Client: The target is the small ribosomal subunit protein bS20 from Bacilli: MANSKQAIKRIRQNEAVSAQNTTQKSAMRTAMKKAEAAIANNDDNAQELLKDAIQKLDKAANKGLIHKNTVARQKSRLTKKAQ

The starting binder is this nanobody: QVQLVESGGGMVQPGGSLRLSCAASGFILDLWTTSWVRRAPGKGPEWVSTIGMFGAGINYADSVKGRFTISRDNAKNTLYLQMNSLKPEDTALYYCAARFGSRPEAHWGQGTQVTVSS

The two are predicted to dock like this:
Amino acid sequence: MANSKQAIKRIRQNEAVSAQNTTQKSAMRTAMKKAEAAIANNDDNAQELLKDAIQKLDKAANKGLIHKNTVARQKSRLTKKAQ
Amino acid sequence: QVQLVESGGGMVQPGGSLRLSCAASGFILDLWTTSWVRRAPGKGPEWVSTIGMFGAGINYADSVKGRFTISRDNAKNTLYLQMNSLKPEDTALYYCAARFGSRPEAHWGQGTQVTVSS
């Protein structure tokens, strides 16, 4: 059983992890927006931006921050933009 | 620069199998639409199979459906065509082709020869 010092430590650890997860999800969404815009505009860097977005999607899914179904849905969205 | 190099062709008896490879460099294969196209002696190009971005949209020509399987290995950046139950009419020079998104230009390899003779 945790005492009050251990409970406070767990709360602070949870807050740090939550802030990191929020930052990671925000970076993922930004990478997705950049990739979508680059595909739509036929930018020379579209492939690199797409690679970055996919890497962030996969990493977030591996950490459990997003469900695998979300990854599949976002990949389908990117596929439609490339058509 | 985009390069595609086919390999794995050869001579095989009817009913045999071959696996063709297309090694890609200069781009990430899984992000492109890639196809196999063949040219039989004295004929124009015939589309064989296509696999799209992230492995979506796998399609085959009716003449090869059920016998050929298109796939990719992303770690090797390589496109494959598994050809089973080969027939003499499958004899052709096989090319891989790649295109990004809606861009009009396609990139082609030099081809690999498949010969099916009884």

Where do they meet?

Consultant: On a mostly helical surface. The complexes are all models, so structures and binding outcomes alike are computed, not measured. Numbering runs sequentially along each chain, without an antibody scheme.

The binder's CDR1 loop sets Ile28, Leu31 and Trp32 against target Gln47, Leu50 and Lys51. In CDR2, Met53 and Phe54 span target Leu50, Ile54, Lys75, Thr79 and Ala82. In CDR3, Phe100 rests on target Ala46 and Leu50, while Ser102 and Arg103 hydrogen-bond to the target's backbone. Each trial makes substitutions in the parent, meaning the best binder so far.

Client: What comes of isoleucine in place of Met53, aspartate in place of Phe54 and histidine in place of Arg103?

Consultant: That is a poorer predicted binder, with no reliable pose. The parent's Met53 and Phe54 cover target Leu50 and Ile54, where a charged aspartate would plausibly fit badly, but the three effects cannot be separated.

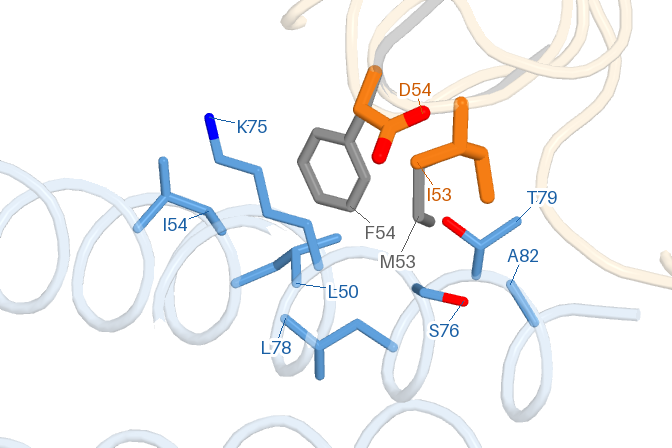
Binder Ile53 and Asp54 overlaid on the parent's pose near target Leu50, Ile54 and Lys75, with old side chains gray, new ones orange and target residues blue. Only one of the repeated predictions is pictured each time, with dashes for its possible hydrogen bonds; the text counts only contacts that most of the models share.

Client: And aspartate in place of Arg103 alone?

Consultant: It is a poorer predicted binder. Arginine hydrogen-bonds to the backbone of target Asp43, whereas the variant cannot be placed with confidence. Target Asp43 and Asp44 probably repel another negative charge.

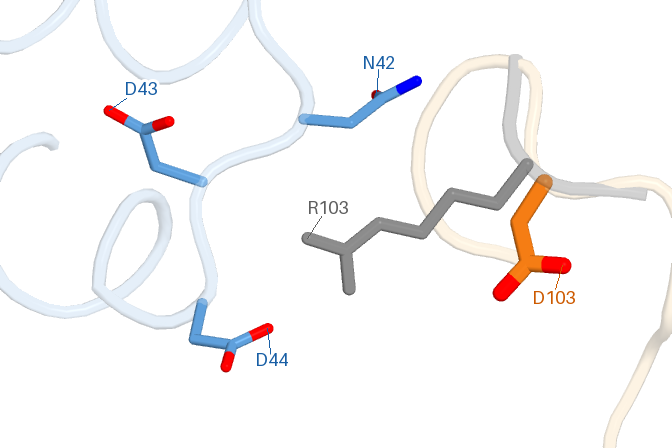
Binder Asp103 overlaid on the parent's pose beside target Asn42, Asp43 and Asp44.

Client: What about arginine in place of Ile28?

Consultant: The result is a poorer predicted binder. Isoleucine lies against target Lys51, and its backbone hydrogen-bonds to target Gln47. The new pose is uncertain, but a positive charge beside that lysine may be unwelcome.

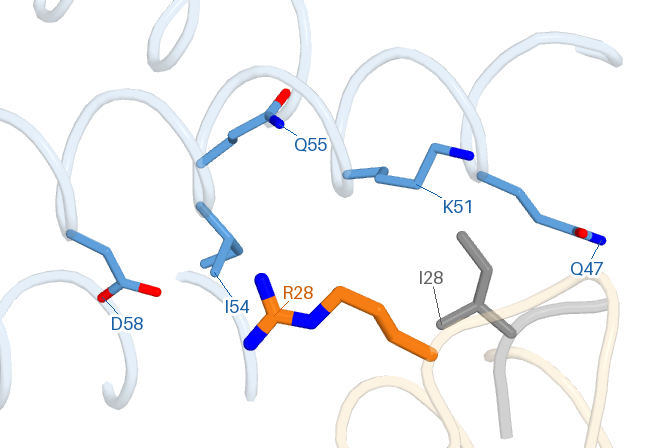
Binder Arg28 near target Gln47 and Lys51.

Client: Tyrosine in place of Trp32?

Consultant: This too is a poorer predicted binder, without a dependable pose. Tryptophan hydrogen-bonds to target Gln47. Tyrosine is also aromatic, but its hydrogen-bond donor sits elsewhere and may miss that partner.

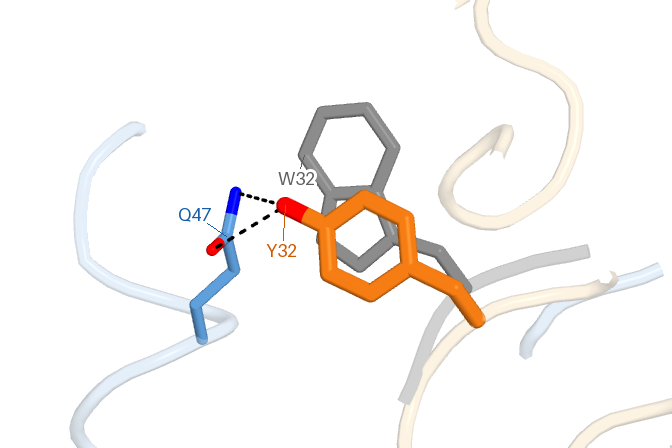
Binder Tyr32 beside target Gln47.

Client: Suppose tyrosine in place of Trp32 comes with leucine in place of Phe54 and alanine in place of Gly101.

Consultant: The combination is a poorer predicted binder, and its placement is unresolved. In the parent, Phe54 meets target Ile54 and Lys75, and Gly101 only grazes target Ala82. Tyr32 is unfavorable alone, so this says little about its companions.

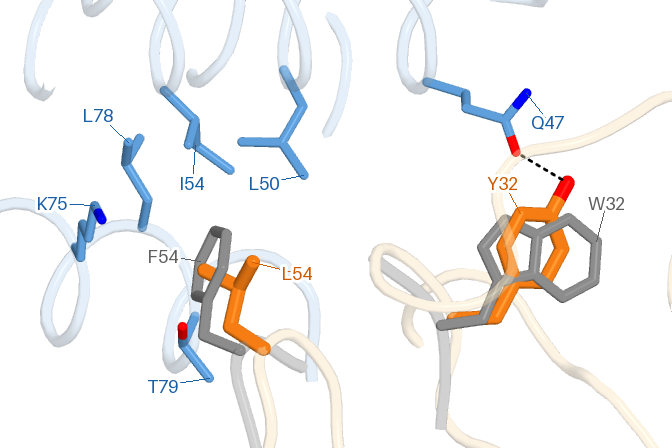
Binder Tyr32 and Leu54 with target Gln47, Ile54 and Lys75.

Client: How does arginine in place of Ser102 fare?

Consultant: It is a far better predicted binder and becomes the parent. Serine makes a backbone-to-backbone hydrogen bond with target Ala82. Arginine instead bonds to the backbone of target Lys81 and Gln83 and lies against Gln83. Its length and charge probably suit the exposed carbonyls at the helix end. Meanwhile, binder Ile28 loses its bond to target Gln47, and binder Met53 leaves target Thr79.

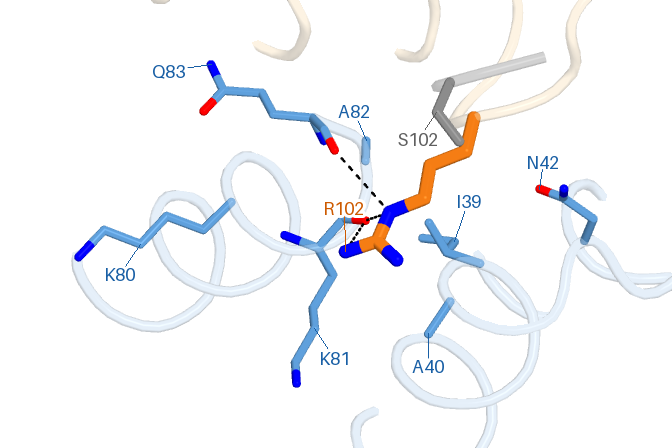
Binder Arg102 with target Lys81, Ala82 and Gln83.

Client: What of leucine in place of Phe54, lysine in place of Arg102 and serine in place of Arg103?

Consultant: That variant is a poorer predicted binder. Lys102 still touches target Gln83 but lacks arginine's hydrogen bonds, and Ser103 gives up target Asp43 without finding a lasting partner. Leu54 trades target Leu78 for Thr79. The lost CDR3 bonds are a plausible cause, though nothing isolates them.

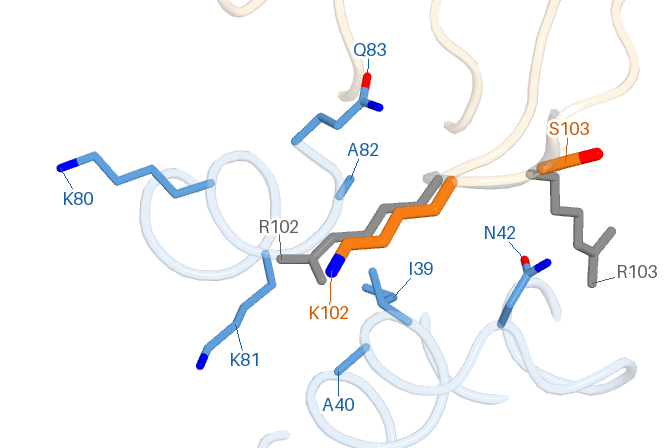
Binder Lys102 and Ser103 near target Asn42, Lys81 and Gln83.

Client: Methionine in place of Leu31?

Consultant: It is a comparable predicted binder, so the parent stays. Leucine touches target Leu50, and methionine extends to Lys51 and Ile54 as well. The wider contact brings no evident gain.

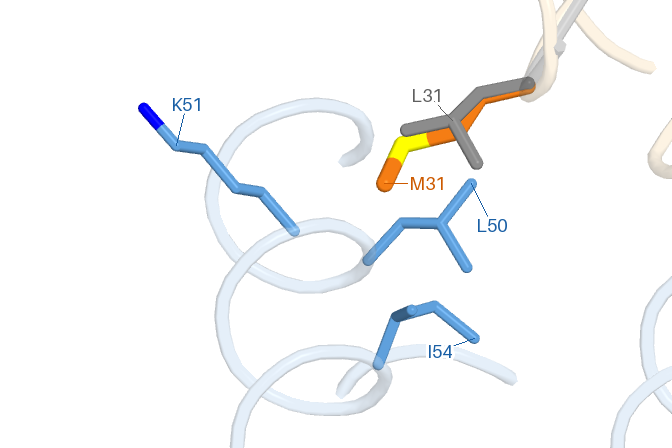
Binder Met31 with target Leu50, Lys51 and Ile54.

Client: And leucine in place of Ile28, tyrosine in place of Arg99 and asparagine in place of Gly101?

Consultant: Predicted binding is about the same, and none is kept. Leu28 preserves the contact with target Lys51, and neither residue at binder position 99 engages steadily. Asn101 adds hydrogen bonds to target Asn42 and the Ile39 backbone, but binder Arg103 loses its bond to target Asp43, perhaps offsetting them.

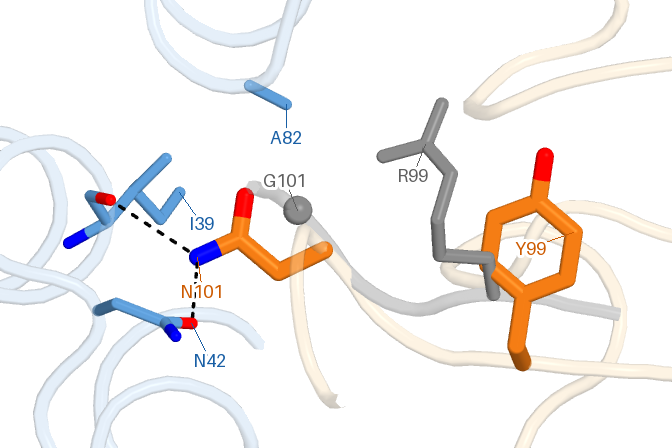
Binder Tyr99 and Asn101 with target Ile39, Asn42 and Ala82.

Client: What does alanine in place of Gly101 do by itself?

Consultant: It gives a better predicted binder and is carried forward with Arg102. Where glycine hardly reaches target Ala82, alanine sits against it. The methyl group probably fills a small gap and may also steady the loop.

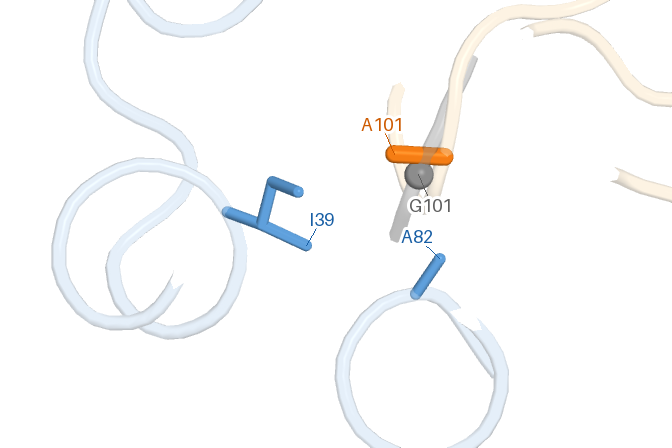
Binder Ala101 near target Ile39 and Ala82.

Client: And leucine in place of Phe54 by itself?

Consultant: This is a similar predicted binder, and Phe54 stays. Both side chains meet target Ile54 and Lys75, with leucine touching Thr79 instead of Leu78. A sizable nonpolar group apparently suffices without a ring.

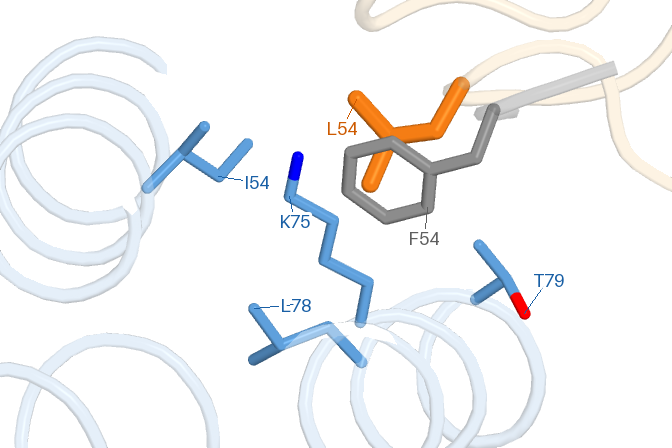
Binder Leu54 with target Ile54, Lys75, Leu78 and Thr79.

Client: How about phenylalanine in place of Met53, leucine in place of Phe54 and lysine in place of Arg102?

Consultant: Together they make a far poorer predicted binder. Phe53 keeps methionine's contacts with target Leu78 and Ala82 and adds Leu50, Ile54 and Thr79, but binder Leu31 loses target Leu50. Lys102 retains only target Gln83, dropping Ala82 and the parent's hydrogen bond to the Ala40 backbone. Since Leu54 is neutral alone, crowding by Phe53 or the loss of arginine is the likelier cause.

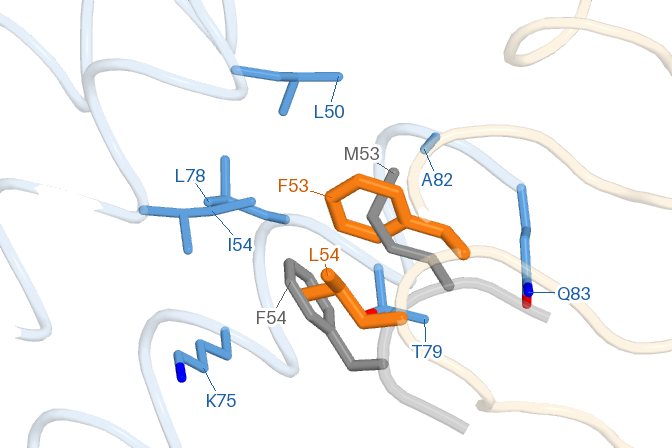
Binder Phe53 and Leu54 with target Leu50, Ile54 and Leu78.

Client: Proline in place of Ala101?

Consultant: That is a poorer predicted binder. Both residues rest on target Ala82, so the local contact does not explain it. Proline's rigid backbone may shift the fit, since binder Arg102 gains target Ile39 while binder Met53 loses target Leu78.

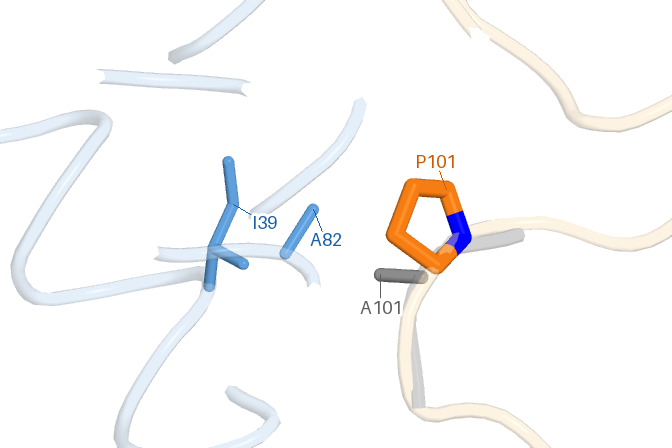
Binder Pro101 near target Ile39 and Ala82.

Client: What happens with glycine in place of Phe54, threonine in place of Ala56 and glutamine in place of Phe100?

Consultant: The design is a far poorer predicted binder, with no trustworthy pose. The parent's Phe54 covers target Ile54, Lys75 and Leu78, its Phe100 covers target Ala46, Gln47 and Leu50, and its Ala56 just brushes target Thr79. Removing both rings probably strips away much of the nonpolar packing, though no single substitution can be blamed.

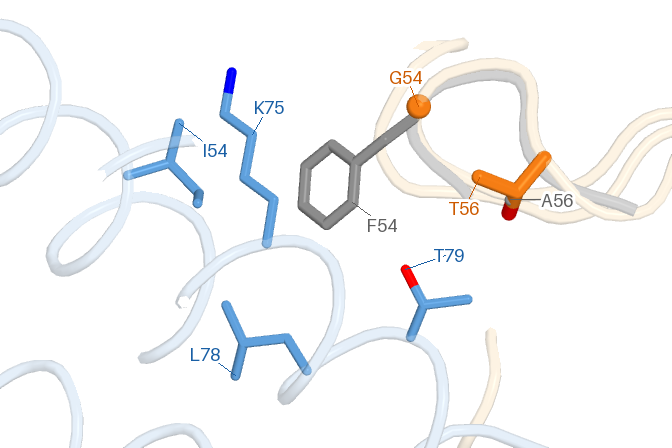
Binder Gly54 and Thr56 overlaid on the parent's pose near target Ile54, Lys75 and Thr79.

Client: Tyrosine in place of Phe54?

Consultant: It is a far poorer predicted binder, and its position on the target is uncertain. The only addition is a hydroxyl, on a ring that the parent holds against target Ile54 and Leu78. Given that leucine is tolerated, this spot probably lacks either room or a partner for a polar tip.

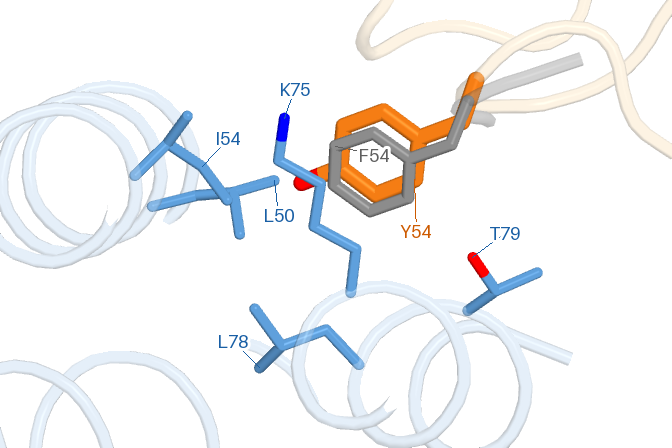
Binder Tyr54 with target Ile54, Lys75 and Leu78.

Client: What about phenylalanine in place of Leu31, leucine in place of Arg102 and lysine in place of Arg103?

Consultant: This is a better predicted binder, and all three enter the parent. Phe31 extends from target Leu50 to Lys51 and Ile54. Leu102 gives up the bond to target Ala40 but stays against Ala82 and Gln83. Where Arg103 bonds to the backbone of target Asp43 and Asp44, Lys103 bonds to that of Asn42 and forms a salt bridge with Asp44. The credit cannot be divided, and Met31 reaches the same residues as Phe31 without benefit.

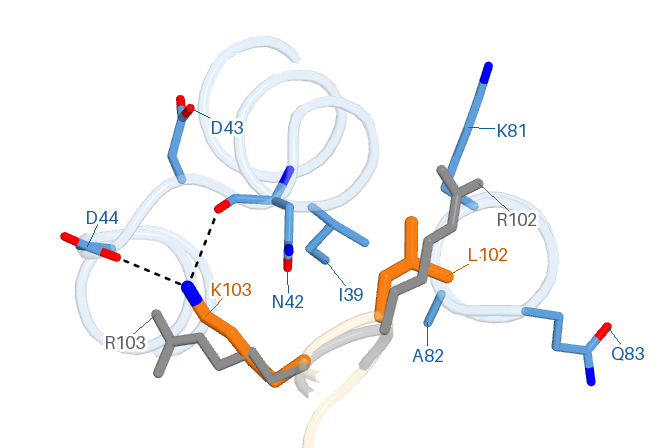
Binder Leu102 and Lys103 with target Asn42, Asp44, Ala82 and Gln83.

Client: And glycine in place of Phe27, tyrosine in place of Phe31 and methionine in place of Phe100?

Consultant: The outcome is a far poorer predicted binder that cannot be reliably positioned. The parent's Phe27 only skims target Gln47, while Phe31 and Phe100 both press on target Leu50. An added hydroxyl or a lost ring could spoil that packing, and glycine could loosen CDR1.

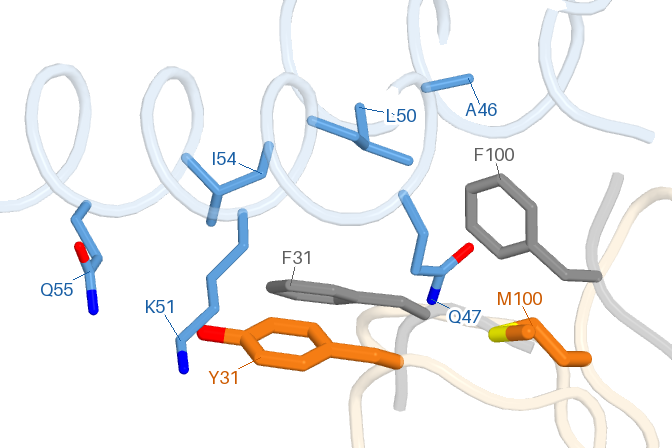
Binder Tyr31 and Met100 with target Ala46, Leu50 and Lys51.

Client: Lysine in place of Met53?

Consultant: That is a far poorer predicted binder, lacking a credible pose. Methionine lies against target Leu78, Thr79 and Ala82, a largely nonpolar patch where burying a charge is probably costly.

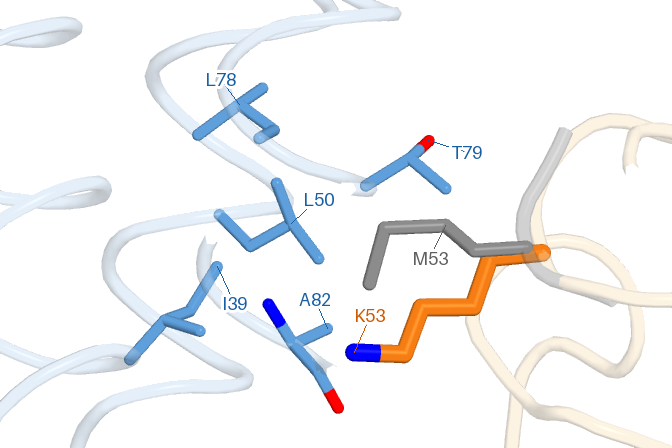
Binder Lys53 overlaid on the parent's pose near target Leu78, Thr79 and Ala82.

Client: Which design ranks highest overall?

Consultant: The one carrying Phe31, Ala101, Leu102 and Lys103, a far better predicted binder than the start: QVQLVESGGGMVQPGGSLRLSCAASGFILDFWTTSWVRRAPGKGPEWVSTIGMFGAGINYADSVKGRFTISRDNAKNTLYLQMNSLKPEDTALYYCAARFALKPEAHWGQGTQVTVSS

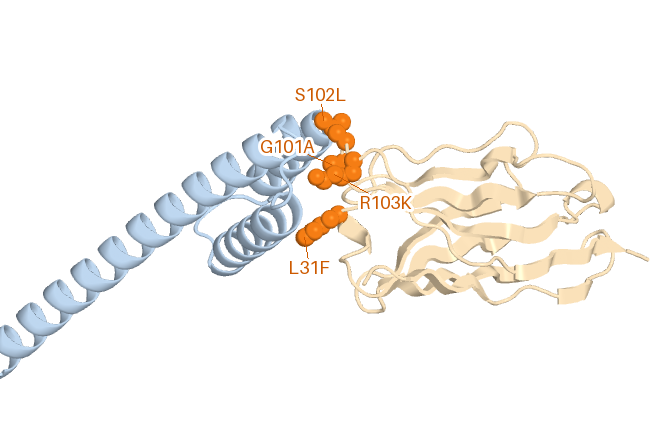
The whole final complex, with the target pale blue, the binder pale orange and side chains that differ from the start as orange spheres.

Client: So what does this target want from a binder?

Consultant: The predictions favor nonpolar side chains at binder positions 31, 53, 54 and 100, covering the target's helices around Leu50, Ile54 and Leu78. The best design has methionine at 53 and phenylalanine at the others, though leucine serves about as well at 54. Alongside them, the models prefer Ile28 against target Lys51 and Trp32 bonded to target Gln47.

In CDR3, they favor a small alanine at 101 against target Ala82, arginine or leucine at 102 reaching target Gln83, and a positive residue at 103 beside the target's acidic loop. Leu102 and Lys103 are supported only together with Phe31.

They argue against charge at binder position 53, a polar side chain at 54, arginine at 28, tyrosine at 32, proline at 101 and aspartate at 103. Extra contacts alone do not ensure better predicted binding, so each side chain's size and polarity should suit the patch it faces.